# Shaping a minibinder against TeaD

How does a small protein hold on to a surface where oily side chains, charged groups and polar backbone lie close together? Covering the oily parts is generally rewarding, but every polar group that loses its water needs a new partner. This is the problem posed by the site on TeaD, a TRAP-T-associated universal stress protein from Betaproteobacteria. All structures and binding changes described here come from a prediction model, with nothing measured in the lab.

The target sequence: MFHTILIAYDGSNAADKAFDYALDLAHQYGANLHVLSVERPPEIAEDIETEALLEQAEAFFEKHFSELRERVGAAGVVAHFNVRVGHPAEQIVLGAEELRADLIVTGHRGRGVFHRWLLGSVSRLVIAYAHCPVMVVR

The starting minibinder, 73 residues long: RPDYDIVLLVFPNGKVAVLNPKKDAPDRVDAATMKDLDDLGGSFDTDESRYKLSDDIYVKFFATLEAADEALN

Here is the predicted structure of the unmutated complex.
């Protein structure tokens, strides 16, 4: 039984599909839904204030979050939205541990089932380090 | 392949479930797999003879990610 679901959301079409499944499960089980977006810091070696990066990331994601909040409200699901700056897989796993998430939901990047990639690099790292089940939506 | 999303559920023990949000051919589930599904809060649908996580999501289990990947061929 799911009580706390974390969805990794990057605003892509894959993330939108993943959100649909996370929302359905949260509704079905009465789980709290946590939407986590992670902004990768710039490659630049110079200091960029983390607070400034966070503000930019929050502004970028707020467009998506407003739409998601309407869908969450319509489904009657309790949801929380957070933005972090850092390495996506690391922040997703840490966020799940802090929240004691029962499930991590993510979209994928690679699709070649017969080729080298079933999953994108972020999804593979989350699977490798997560302490709860990981749902990958393709 | 079917005309629906492919959803993988990967457990910390390395087991993988492939989820189909539409009703497709039923799967058989052994006792060990039933425990893993019960731990997730799933249930067996006797009318459809397969396991589900929600009204629209049915489950097929595999022992490894590689086995699931092969089955999707």

Each mutant is made from the current lead and compared with it, and mutations always refer to the binder. The starting design, which the model cannot place reliably on TeaD, is the first lead.

## 1. What does I57V do in the fourth strand?

Computed binding stays about level, and the starting design remains the current lead. Valine keeps the branched, nonpolar character of isoleucine with one carbon fewer. Neither version docks convincingly, so there are no contacts to compare.

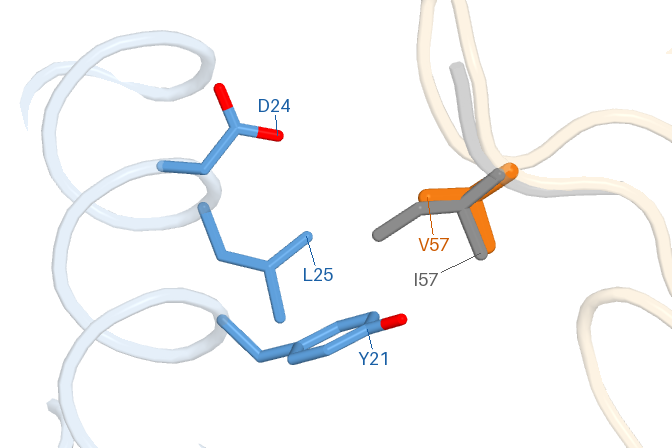
I57V near target Y21, D24 and L25, with the old side chain gray, the new one orange and the target's residues blue. Throughout, dashed lines are the polar contacts of just the one model drawn; the text counts only contacts that most of the models share.

## 2. How do D5W, L9Q and V10Y fare together?

This mutant is a poorer predicted binder and is set aside. A loop aspartate becomes a large aromatic residue, while the first strand trades two aliphatic side chains for an amide and a phenol. The pose is uncertain both before and after, so contacts cannot explain the decline.

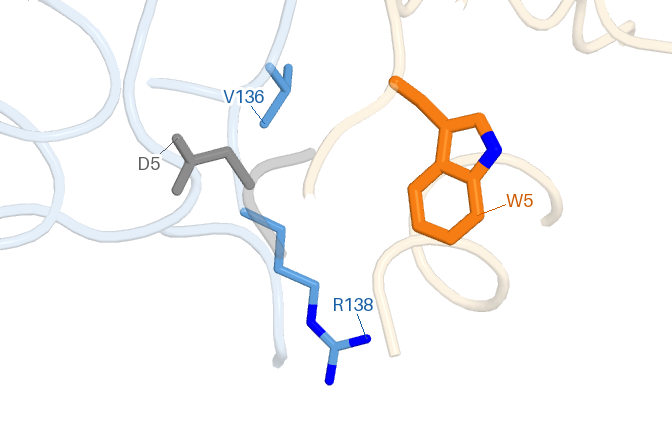
D5W with target V136 and R138, the old binder overlaid on the new pose.

## 3. Does one extra methylene matter in D69E?

The mutation is predicted to improve binding, and it is carried forward. Where the aspartate version has no dependable placement, E69 in the binder's second helix forms a salt bridge with target R124. The charge is unchanged, so the likely advantage is reach: the longer side chain can bring its carboxylate to the arginine.

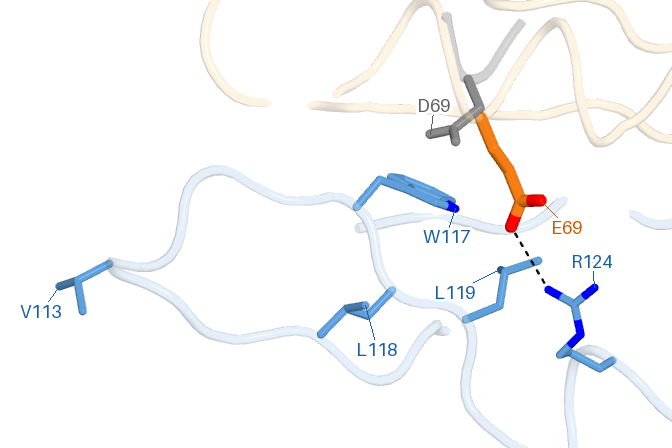
D69E with target W117, L118, L119 and R124.

## 4. What follows from reversing two charges with D27K and D38K?

Computed binding goes up, and both mutations join the current lead. Neither aspartate, both in the first helix, has a lasting contact with TeaD. Binder K27 has none either, but K38 lies against target F2 and forms a salt bridge with target D102. Lysine suits such a spot, offering a hydrocarbon stem to the ring and a positive tip to the acid.

Binder L9 also gains contact with target P133, and binder E69 with target L118. Because the two mutations arrive together, their contributions cannot be separated.

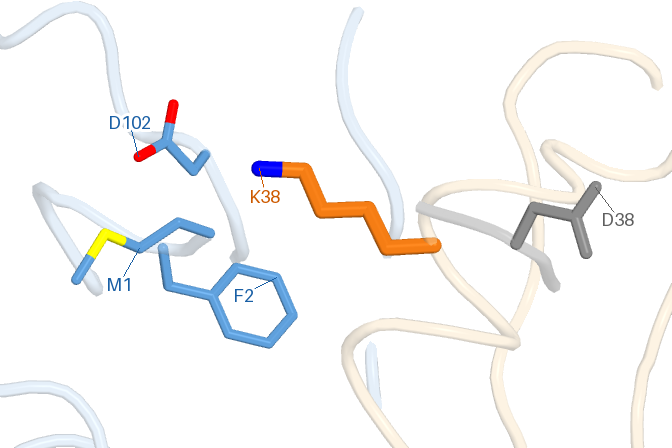
D38K with target M1, F2 and D102, the old binder overlaid on the new pose.

## 5. What is the combined effect of R1D, M34L and N73Q?

The set is computed to be favorable, and all three are kept. R1D removes a positive loop side chain from beside target R138, plausibly easing repulsion. In the first helix, binder M34 touches target F2, L25 and M135, whereas L34 touches Y21, L25 and M135, still a good nonpolar match. At the binder's tail, Q73 gives up the hydrogen bond and packing that N73 has with target W117.

Elsewhere, binder R28 gains a hydrogen bond to the backbone of target D20, and the backbone of binder V29 gains one to target Y21. No single mutation can be credited.

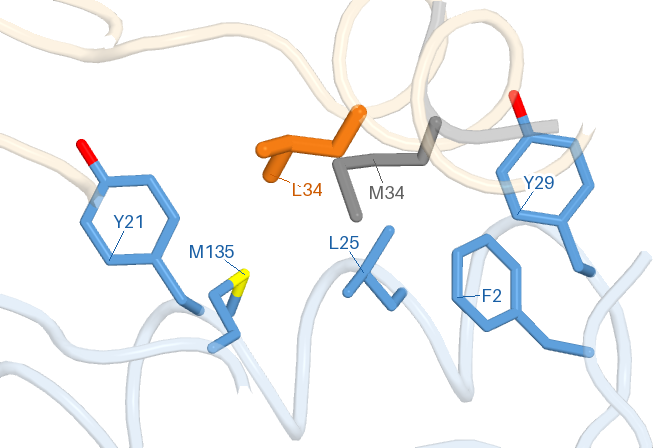
M34L among target F2, Y21, L25, Y29 and M135.

## 6. How does the first helix respond to K27S?

Computed binding goes down sharply, so the lysine stays. Binder K27 only grazes target Y21, and serine makes no stable contact, which leaves the size of the drop poorly explained. The effect may be indirect: binder R28 loses its salt bridge with target D24, and binder E69 loses contact with target L119.

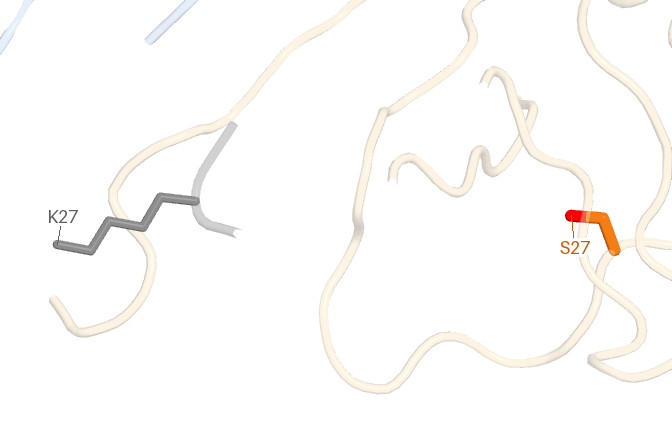
K27S, with the old binder overlaid on the new pose and no target residue near enough to draw.

## 7. What happens when L34F introduces a ring?

The mutant is inferior by the score, and leucine is retained. Binder F34 keeps leucine's contacts with target Y21, L25 and M135 and adds F2. However, binder K35 comes away from target F2, and binder E69 from target L119. The ring probably needs more room than this position offers and shifts the fit, even though it touches more of the target.

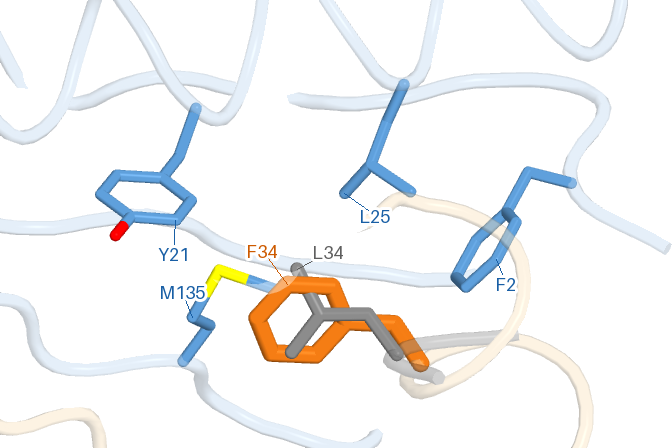
L34F with target F2, Y21, L25 and M135.

## 8. What do the lysines of A32K and L34K bring?

They are predicted to impair binding severely and are not kept. Binder A32 brushes target Y29, while K32 finds no steady partner. Binder K34 leaves leucine's place against target Y21, L25 and M135 and rests on Y29, and binder R28 and V29 lose their hold on target Y21. The cost of burying a charge in a nonpolar patch is a likely cause, though A32K may contribute.

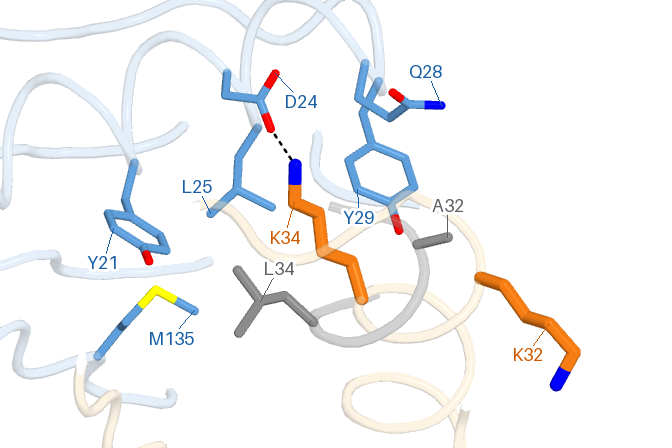
L34K and A32K with target Y21, L25, Y29 and M135.

## 9. How does L34F behave alongside Y4D?

The pair gives a much poorer predicted binder, leaving the current lead in place. Binder Y4, in a loop, has no regular contact, and D4 just reaches target R138. Binder F34 now meets target F2 and Y29 as well as L25 and M135, but loses Y21. Since L34F alone costs less, Y4D appears to add to the penalty here, although its own contacts do not show why.

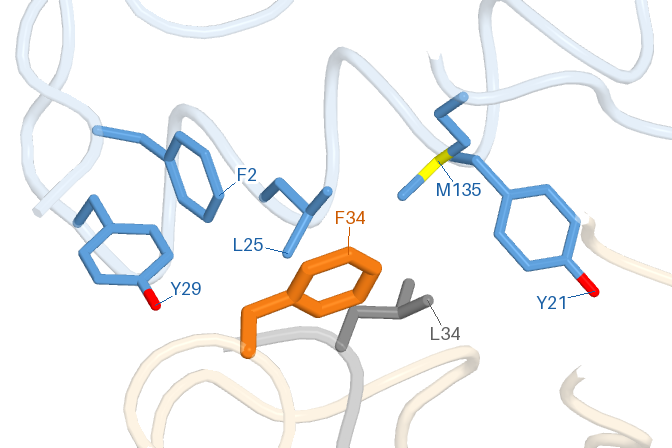
L34F with target F2, Y21, L25, Y29 and M135.

## 10. What comes of replacing three leucines through L8I, L65V and L72S?

The combination is computed to be strongly unfavorable and is dropped. In the current lead, L8 of the first strand pairs its backbone with target V136 and leans on target W117. In the second helix, binder L65 covers target L119 and I127, and binder L72 also meets W117.

The mutant has no trustworthy pose. Reshaping or shrinking these side chains together probably undoes their hydrophobic packing, and valine and serine also favor helices less than leucine does.

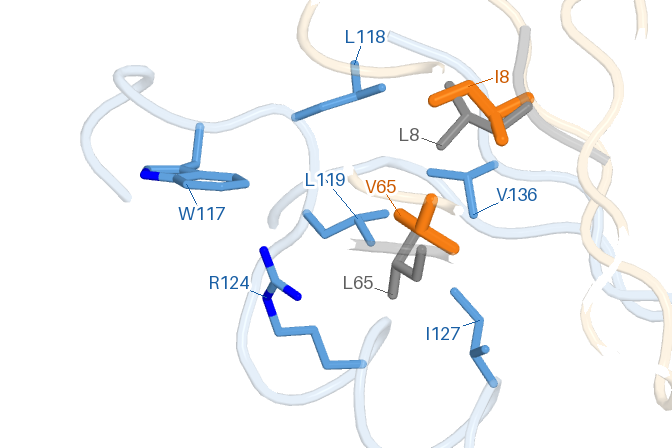
L8I and L65V with target W117, L119, I127 and V136.

## 11. What difference does A31P make?

Predicted binding is essentially unchanged, and the current lead keeps alanine. Both residues sit against target Q28. Proline often disturbs a helix, but this spot in the first helix seems to accommodate its compact ring.

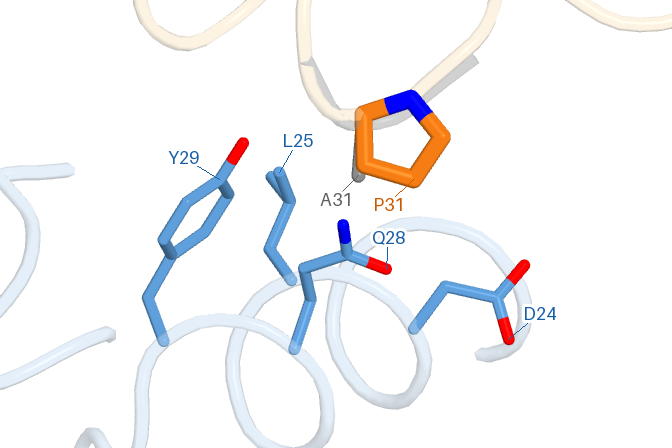
A31P with target D24, L25, Q28 and Y29.

## 12. What about A31Y at the same position?

Computed binding goes down, and the mutation is discarded. Tyrosine keeps the contact with target Q28 and adds both packing and a backbone hydrogen bond to target Y29. Meanwhile, binder V29 and L34 lose their contacts with target Y21. The bulky ring may displace the helix in a way that the smaller alanine and proline do not.

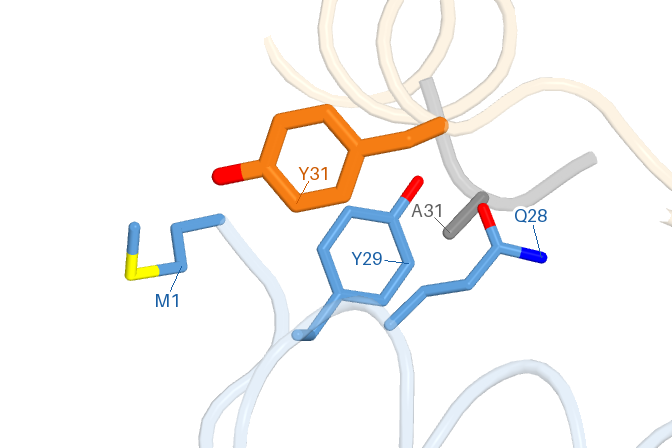
A31Y with target M1, Q28 and Y29, the old binder overlaid on the new pose.

## 13. Where do L8E, F11L and D39P take the design?

The mutant is far inferior by the score and goes no further. In the first strand, binder E8 keeps the backbone pairing with target V136 but trades leucine's packing against W117 for a salt bridge with target R138. Binder L11 touches target P133, as F11 does. In the first helix, P39 loses the hydrogen bond from binder D39 to the backbone of target M1. Lost nonpolar contact and a helical proline could each outweigh the new charge pair.

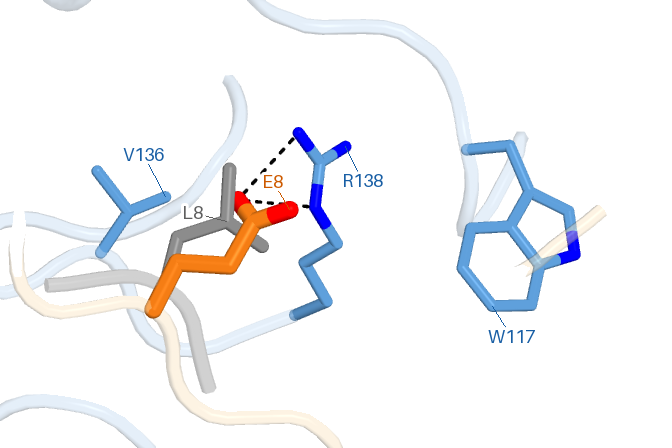
L8E with target W117, V136 and R138.

## 14. How does K35V compare with the current lead?

It is predicted to impair binding, so lysine remains. From the first helix, binder K35 stretches across target M1, F2 and Y29. Valine reaches only Y29, to which it also makes a backbone hydrogen bond, and binder D39 loses its bond to target M1. Length seems to be what lets this position cover the target's N-terminus.

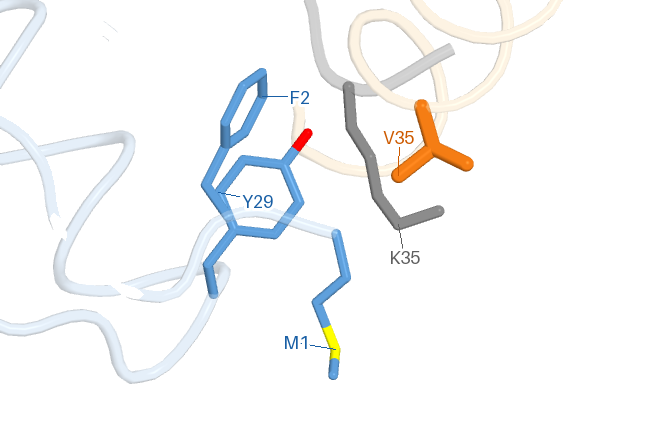
K35V with target M1, F2 and Y29.

## 15. What does a hydroxyl do in V29S?

The change is computed to be highly unfavorable, and valine stays. Binder V29, in the first helix, hydrogen-bonds to target Y21 through its backbone, while S29 has no persistent contact. Binder R28 also loses its links to target D20 and D24, and binder D5 leaves target K17. Serine has the same backbone groups, so valine's side chain presumably helps to hold this segment in position.

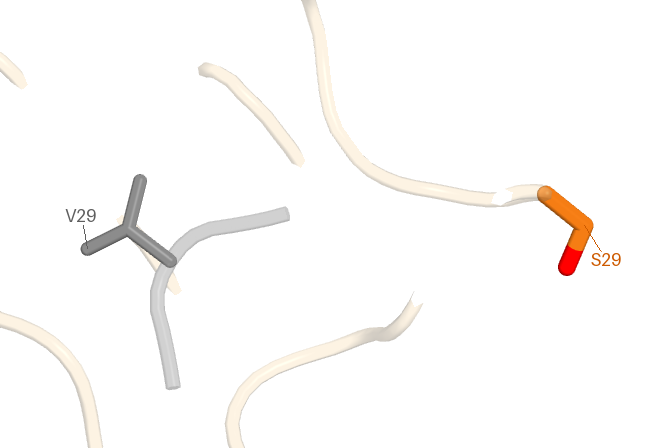
V29S, with the old binder overlaid on the new pose and no target residue within drawing range.

## 16. How do A32V and Q73S perform as a pair?

They make a poorer predicted binder and are not adopted. The light touch of binder A32 on target Y29 disappears with valine, and the binder's last residue stays free as either glutamine or serine. These local contacts explain little. Binder V29 and L34 both lose target Y21, with L34 gaining target F2, which suggests that the first helix settles differently.

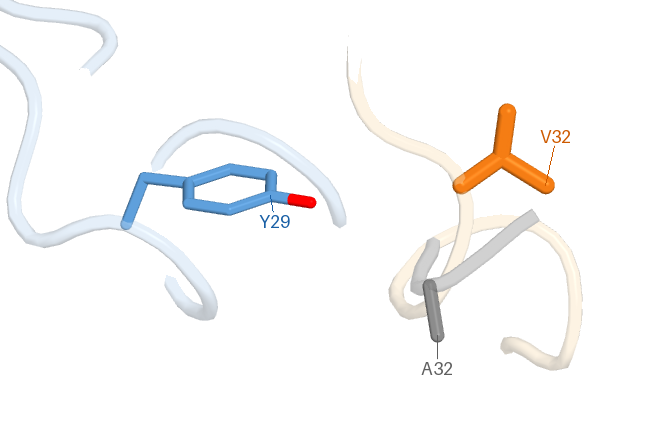
A32V beside target Y29.

## 17. What results when D30F swaps an acid for a ring?

The mutant is superior by the score and becomes the current lead. Binder D30, in the first helix, has no stable contact, whereas F30 lies against target Y21, L25 and M135. An aromatic ring can shield these side chains from water without the cost of burying a carboxylate, which probably accounts for the gain.

The nearby polar contacts rearrange as well. Binder R28 lets go of target D20, Y21 and D24, and binder K27 takes over the salt bridge with D24.

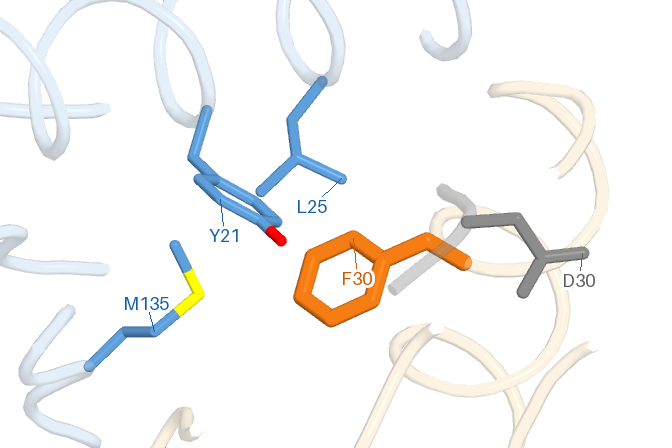
D30F with target Y21, L25 and M135.

## 18. What is the effect of the aromatics in L9W, V10Y and K38W?

Computed binding goes down steeply, and none is carried forward. In the first strand, binder W9 extends leucine's contact with target M135 to F2, L103 and P133. Binder Y10 keeps valine's contact with target I127 and its backbone pairing with V134. Binder W38 spreads over target M1, F2, D102 and P133 but lacks lysine's hydrogen bond to M1.

At the same time, binder F11 loses target P133 and binder P12 loses target H131. Crowding is a reasonable inference, though it cannot be pinned on one mutation.

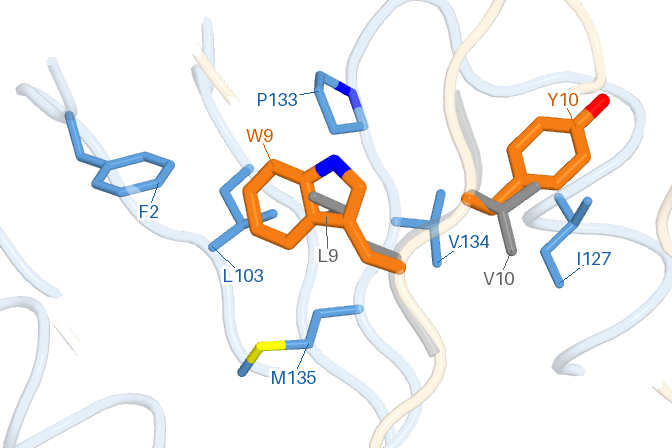
L9W and V10Y with target F2, L103, I127, P133, V134 and M135.

## 19. Does the charge removed by K38L matter?

The mutation is computed to be roughly neutral, and the current lead keeps lysine. By this stage, binder K38 rests on target M1 and F2 and hydrogen-bonds to the M1 backbone, without its earlier salt bridge. Leucine touches target F2 and P133 instead. Nonpolar packing apparently makes up for the lost bond, so a positive charge seems optional here.

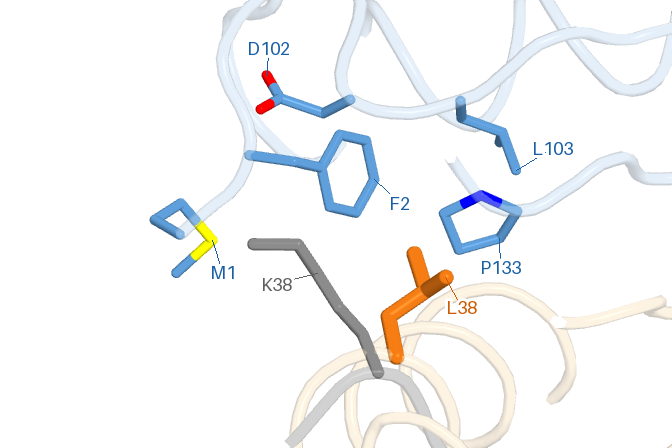
K38L with target M1, F2, D102, L103 and P133.

## Which design ranks highest?

Mutant 17 does, carrying R1D, D27K, D30F, M34L, D38K, D69E and N73Q. It is a far better predicted binder than the starting design, and its interface is modelled with confidence.

Its sequence: DPDYDIVLLVFPNGKVAVLNPKKDAPKRVFAATLKDLKDLGGSFDTDESRYKLSDDIYVKFFATLEAAEEALQ

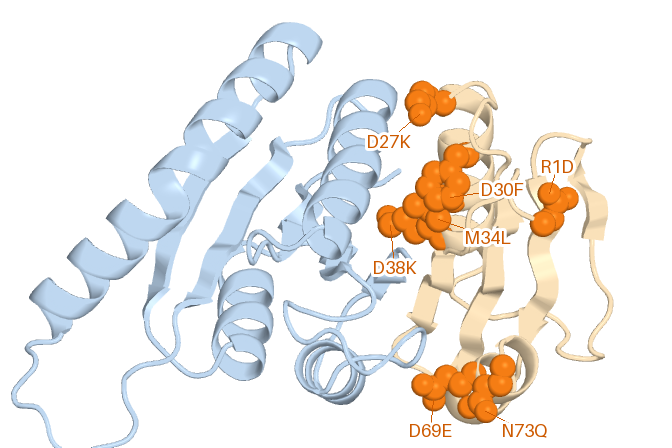
The final complex, with the target pale blue, the binder pale orange and the side chains that differ from the start as orange spheres.

## What does TeaD want from a binder?

The predictions favor a binder that pairs its backbone with the target's C-terminal stretch, with binder I6, L8 and V10 bonding to target R138, V136 and V134. Modest aliphatic side chains at binder positions 7 to 10 suit this strand, followed by F11 and P12 against target P133.

They also favor nonpolar cover for target Y21, L25 and M135, best supplied here by phenylalanine at binder position 30 and leucine at 34. Around this patch, binder K27 pairs with target D24, valine is preferred to serine at 29, position 31 stays small, and the long K35 reaches target M1. Either lysine or leucine serves at 38. In the second helix, binder E69 reaches target R124, while binder L65 and L72 cover target L119, I127 and W117.

The predictions disfavor rings at binder positions 31 and 34, serine at 27 or 29, and valine at 35. Combinations that put charge at 8 or 34, shrink the second helix's leucines, or load the first strand with large aromatics also fare badly, although the individual culprits are uncertain. Extra contacts appear to help only when the side chain fits the space available.